Mutating a nanobody against a Chloroflexota cupin protein

The starting design was a 120-residue nanobody, modelled with its CDR2 and CDR3 loops and part of its framework against a cupin type-2 domain-containing protein from Chloroflexota.

Target sequence: MVHCTLSPGSISQAVRHKSVEELWFIIQGSGQFWRKNANDSTIVKIAKGTSLNIPKNVDFQFRNDGNIELVAIIVTIPPWPGNNEAITSKGPWEVRNLQ

Starting nanobody: EVQLVESGGGLVQPGGSLRLSCTTSTSLYRFDNLGWYRQAPGKQRELVASIQNDVVKMYADSMKGRFTISRDNARNTVFLEMNNLTTEDTAVYYCNAARYYLGEEPDDYWGQGTQVTVSS

Numbering ran sequentially along each chain, not by an antibody scheme. CDR2 lay along the target's N-terminal strand, with binder Val55, Lys57 and Tyr59 pairing backbones with target Ser7, Thr5 and His3. Framework Tyr37 and Leu47 met target Trp80, while CDR3 reached target Lys18, Asn83, Asn84 and Thr88. All structures and effects on binding were computed, not measured. Each candidate carried mutations to the best nanobody so far, termed the template.

With Y100F/G103L, predicted binding improved, and this candidate became the template. In CDR3, Tyr100 had only brushed target Asn83, Ala86 and Thr88, whereas Phe100, lacking the hydroxyl, packed against Thr88. Leu103 kept the glycine's backbone pairing with that threonine, and binder residues 101 to 103 gained hydrogen bonds to it. A closer fit there may have helped, though neither mutation could be credited alone.

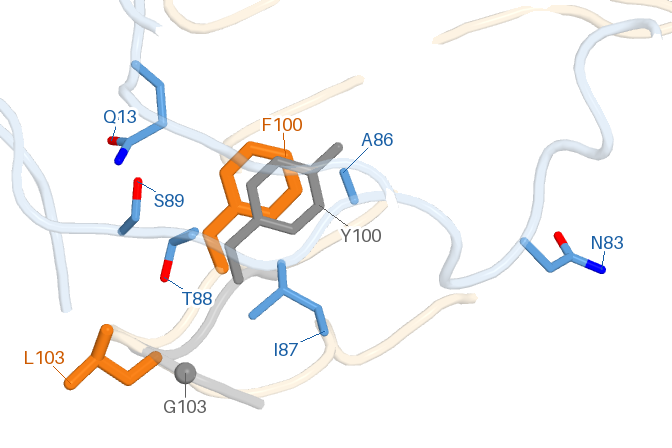
Y100F/G103L near target Asn83, Ala86 and Thr88, with old side chains gray, new ones orange and target residues blue. Dashes in these pictures mark polar contacts in a single prediction; the text goes by what most predictions agree on, which may be fewer bonds.

Variant Y29S/Q52L had far lower predicted affinity than the template. Position 29 in CDR1 made no steady contact before or after, and leucine removed a faint CDR2 contact with target Gln13. Further away, binder Tyr37 lost its hold on target Trp80 and Gly82, suggesting an indirect shift in fit.

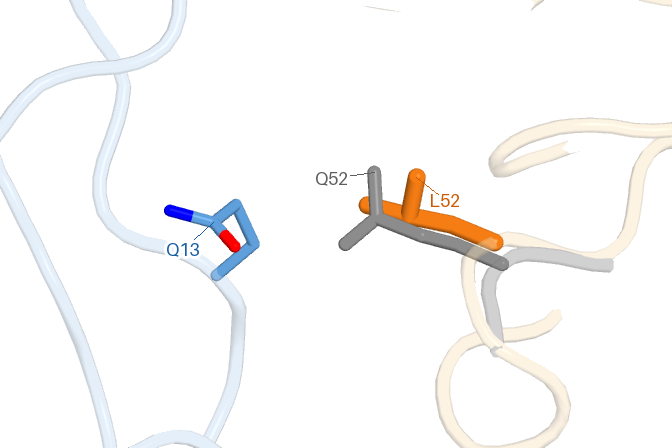
Q52L beside target Gln13.

The set D54K/L102F fell far short of the template in the predictions and gave no reliable pose. Asp54 had grazed target Ser7, while Leu102 had packed on target Ser89 and hydrogen-bonded to Thr88. Either the CDR2 charge reversal or the bulkier CDR3 ring could have been responsible.

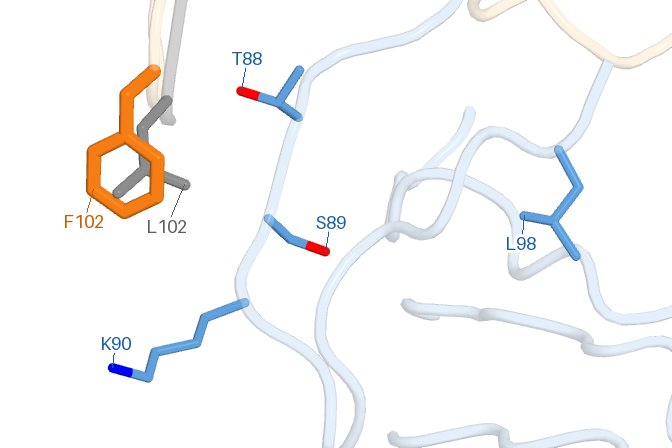
L102F near target Thr88, Ser89 and Lys90.

With V55M/R99Q/E105L, modelled binding weakened sharply, and the nanobody could not be placed with confidence. Val55 had fitted against target Leu6 and Ser10, and Glu105 had formed a salt bridge with target Lys18, which leucine cannot do. Arg99 had made no steady contact, so the other two were likelier causes.

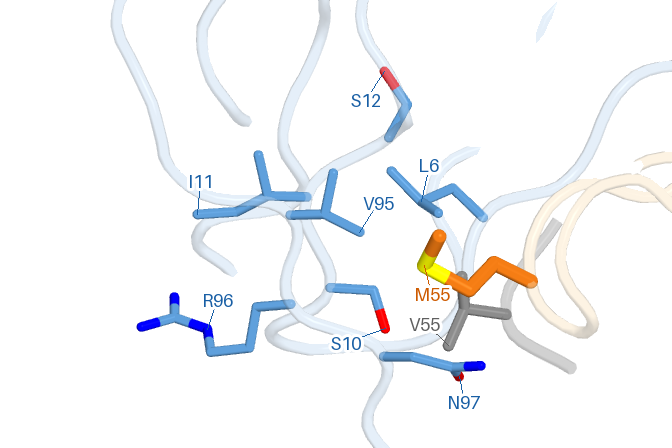
V55M near target Leu6, Ser10 and Asn97.

Variant N33A/L103G showed higher predicted affinity and replaced the template. In CDR1, Ala33 lightly touched target Asn83, where Asn33 had no longer made steady contact. The restored Gly103 kept its backbone pairing with target Thr88. The extra hydrogen bonds to that residue and Phe100's packing on it disappeared, while binder Leu102 packed there again. Those bonds were apparently dispensable, and the contacts did not explain the gain.

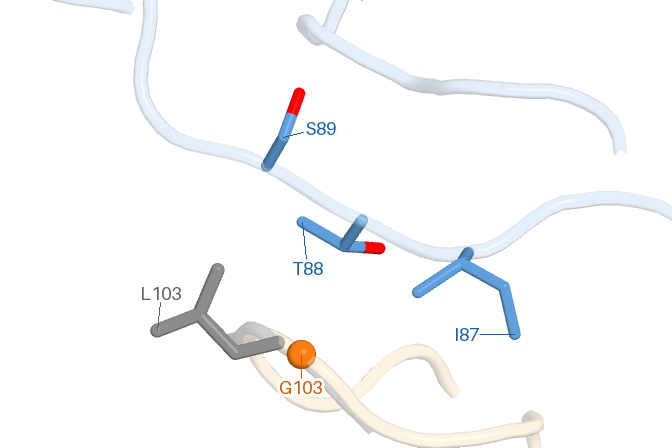
L103G beside target Ile87, Thr88 and Ser89.

The set G103S/D108G underperformed the template in predicted binding. Ser103 lost the pairing with target Thr88, and Gly108 lost the aspartate's hydrogen bond and packing with target Asn84. The salt bridge to target Lys18 also broke. Binder Tyr37 gained hydrogen bonds to target Asn83, but these apparently did not compensate for a loosened CDR3.

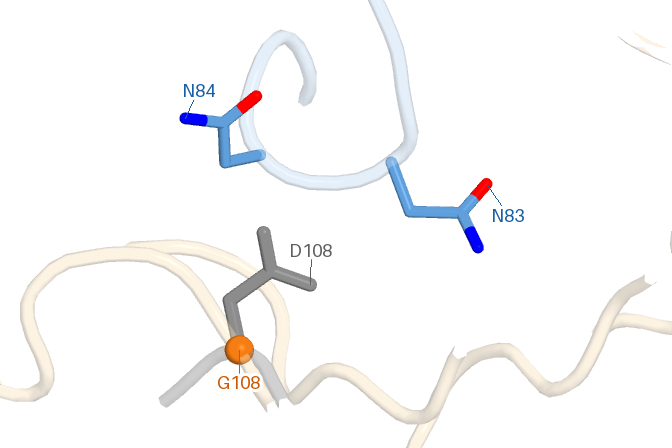
D108G beside target Asn83 and Asn84.

With N53D/F100Y, predicted binding dropped steeply and no dependable pose emerged. Asn53 in CDR2 had lightly touched target Gln13 and Asn97, and Phe100 had skimmed target Asn83 and Thr88. Because the starting design had accommodated Tyr100, suspicion fell more on the change at 53.

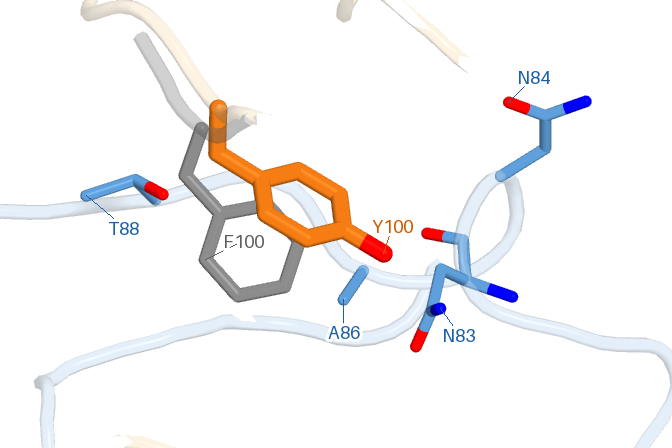
F100Y laid onto the template's pose, near target Asn83, Ala86 and Thr88.

Variant D54Q/M58H/E104L had much lower computed affinity, with its placement uncertain. Asp54 and Glu104 had been marginal contacts, but Met58 had packed on target Cys4. Exchanging that flexible, nonpolar chain for a polar ring may have disturbed the strand pairing, although the loss of two negative charges could also have mattered.

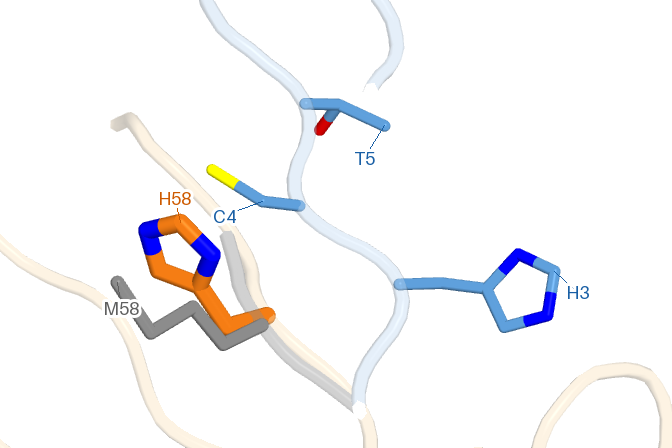
M58H laid onto the template's pose, beside target His3, Cys4 and Thr5.

The set V55W/K57R was predicted to perform far worse than the template. Arg57 retained the backbone bond to target Thr5. Trp55 kept the valine's contacts, added packing on target Val95, Arg96 and Asn97, and hydrogen-bonded to the backbone of target Ile11. The contacts did not account for the loss, but showed that a more extensive interface need not be favored.

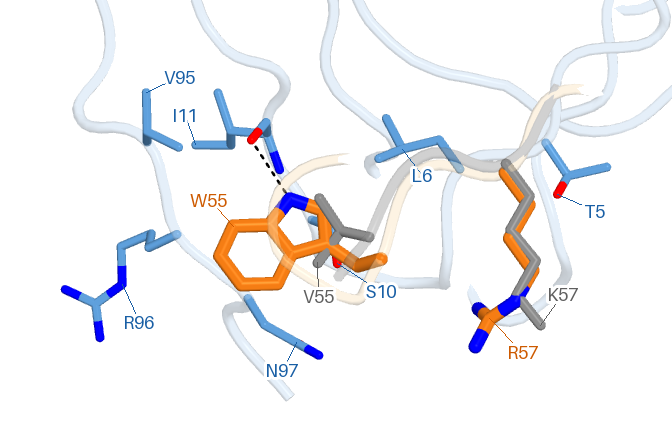
V55W/K57R near target Thr5, Leu6, Ile11 and Asn97.

With R30F/V55H, modelled binding was greatly weakened. Phe30 gave up a faint CDR1 contact with target Gln99. His55 engaged target Asn97 and Leu98 and still met Ser10, but lost the valine's packing on Leu6 and hydrogen bonds to Ser7. Binder Leu47 also left target Trp80. Together with the methionine and tryptophan candidates, this suggested that position 55 suited a compact side chain.

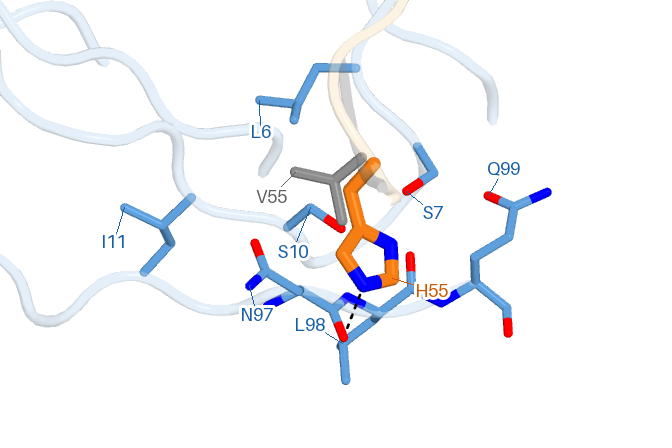
V55H near target Leu6, Ser7, Asn97 and Leu98.

Variant Y59K/Y101S/L102Y had far lower predicted affinity and no trustworthy pose. Tyr59 had paired backbones with target His3, Tyr101 had grazed target Thr88, and Leu102 had packed along target Thr88 to Lys90. An aromatic ring at 102 had again accompanied a lost pose, perhaps through poor fit, although both tyrosine replacements remained possible causes.

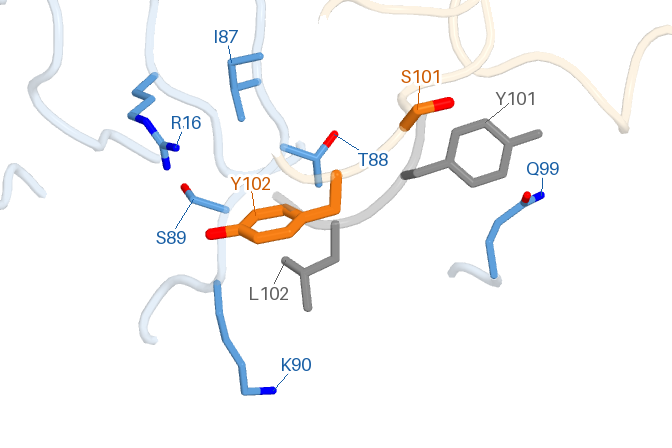
Y101S/L102Y laid onto the template's pose, near target Thr88, Ser89 and Lys90.

The set N53L/G103A trailed the template badly in predicted binding and could not be positioned reliably. It removed the amide near target Gln13 and Asn97 and added a methyl group where the binder paired with target Thr88. Since an earlier template had accepted leucine at 103, simple crowding there seemed unlikely.

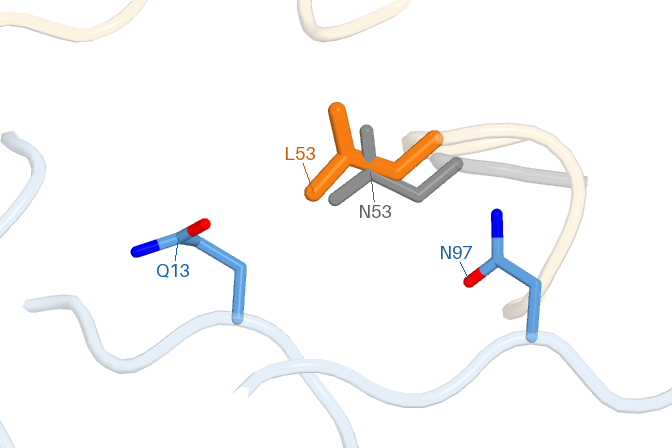
N53L beside target Gln13 and Asn97.

With N53T/A98N, computed binding again fell heavily, leaving the pose unresolved. Ala98 in CDR3 had packed against target Asn83, where a larger, polar residue may not have fitted. Alternatively, Asn53 may have helped shape CDR2 despite its slight contacts, a role that threonine might not fill.

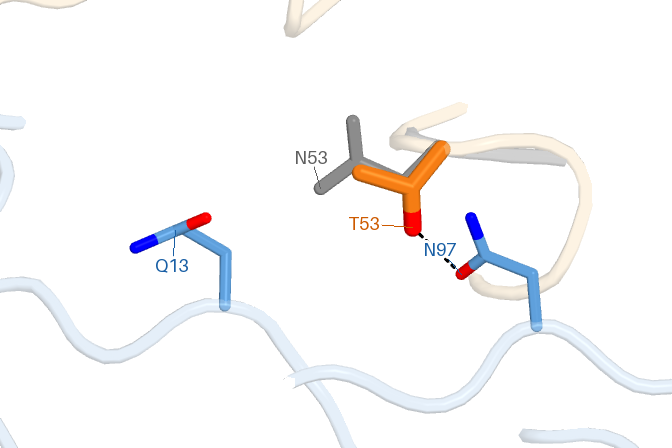
N53T beside target Gln13 and Asn97.

Variant Y29S/N53D/F100Y likewise had far lower predicted affinity and no settled placement. Tyr29 had made no steady contact, and replacing it did not rescue the N53D/F100Y pair. Its own effect could not be separated from theirs.

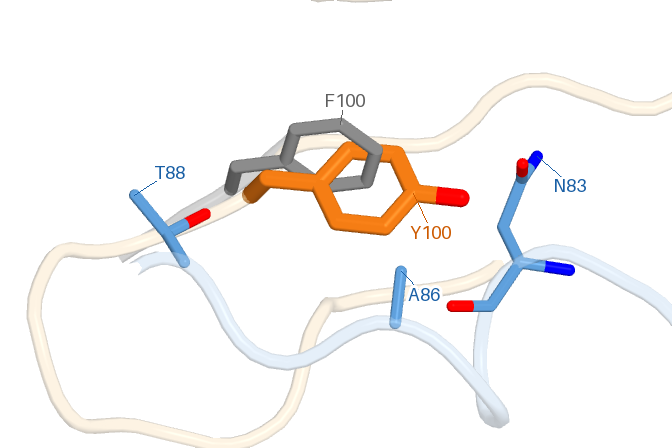
F100Y laid onto the template's pose, beside target Asn83, Ala86 and Thr88.

The set R30N/F31L/E105D outperformed the template in the predictions and was carried forward. Neither new CDR1 residue contacted the target steadily, and Arg30's faint touch on target Gln99 was lost. Asp105 preserved the salt bridge to target Lys18 with a shorter chain but gave up packing on Ile87. Binder Phe100 now packed on target Asn83, while Pro106 ceased to. CDR3 may have been slightly reseated, though the responsible mutation was not isolated.

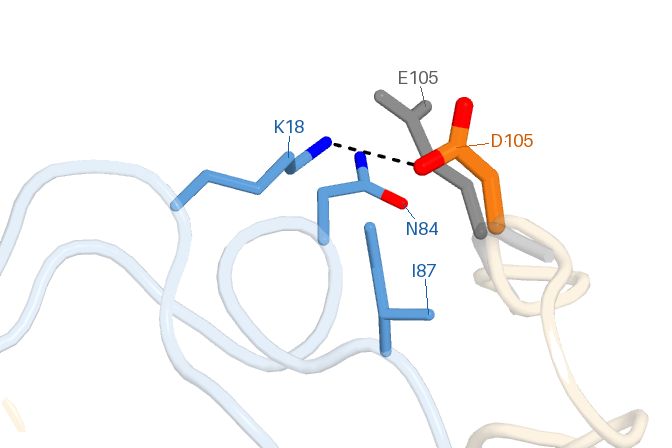
E105D near target Lys18, Asn84 and Ile87.

With Y29L/Q52L, predicted binding held about steady, and the template was retained. Leu29 brushed target Gln99 as the tyrosine had, and Leu52 lost a marginal contact with target Asn83. This tolerance of Q52L pointed to serine at 29 in the earlier Y29S/Q52L decline, although the templates differed.

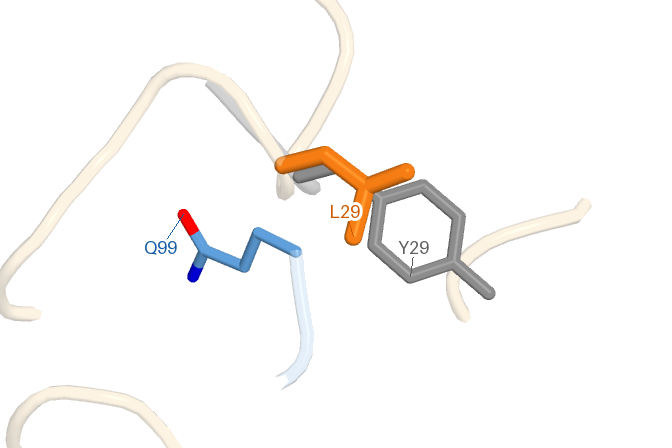
Y29L beside target Gln99.

Variant V56I/M58K had much lower predicted affinity and lacked a credible pose. Val56 had sat lightly against target residues including Leu6 and Phe62, while Met58 had packed on target Val2 and Cys4. A charge would be expected to suit that nonpolar patch poorly, echoing the histidine candidate, though isoleucine's extra bulk may have contributed.

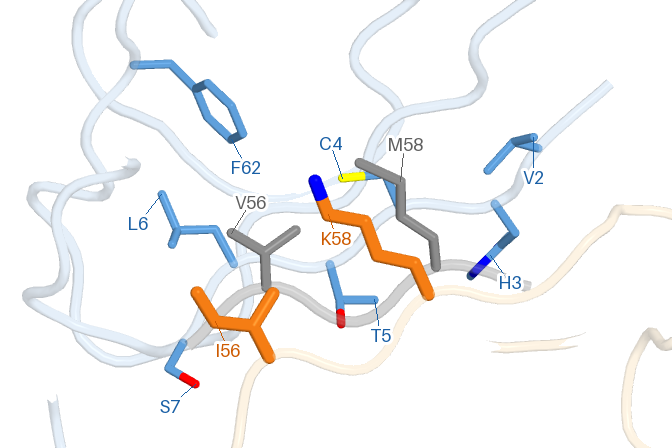
V56I/M58K laid onto the template's pose, near target Val2, Cys4, Leu6 and Phe62.

The best design carried R30N/F31L/N33A/Y100F/E105D. It had a confidently modelled interface and was predicted to bind far better than the starting nanobody.

Final nanobody: EVQLVESGGGLVQPGGSLRLSCTTSTSLYNLDALGWYRQAPGKQRELVASIQNDVVKMYADSMKGRFTISRDNARNTVFLEMNNLTTEDTAVYYCNAARFYLGEDPDDYWGQGTQVTVSS

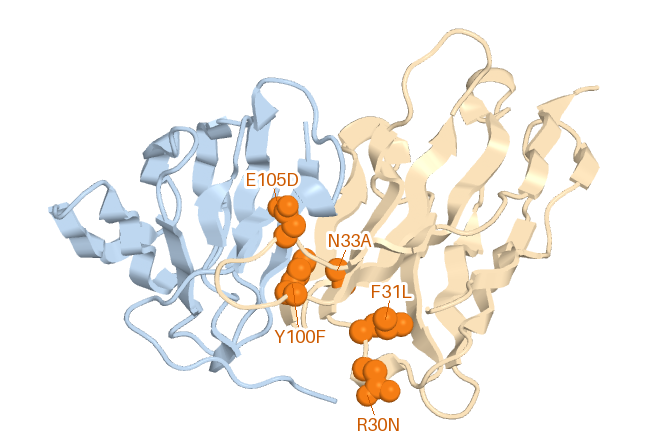
The final complex, with the target pale blue, the binder pale orange and side chains that differ from the start as orange spheres.

Overall, the predictions favored a binder that paired its backbone with the target's N-terminal segment through positions 55, 57, 59 and 61. Compact Val55 lay against target Leu6 and Ser10, nonpolar Met58 against Val2 and Cys4, and framework Tyr37 and Leu47 against Trp80. In CDR3, they favored Asn96, small Ala98 and Phe100 at target Asn83, aliphatic Leu102 along Thr88 to Lys90, and a backbone bond from 103 to Thr88. Acidic side chains at 105 and 108 served target Lys18 and Asn84, respectively.

Because mutations were always combined, the cautions remained inferences. The predictions argued against larger residues at 55, polar or charged ones at 58, aromatics at 102, replacing Asn53, and removing the acids at 105 or 108.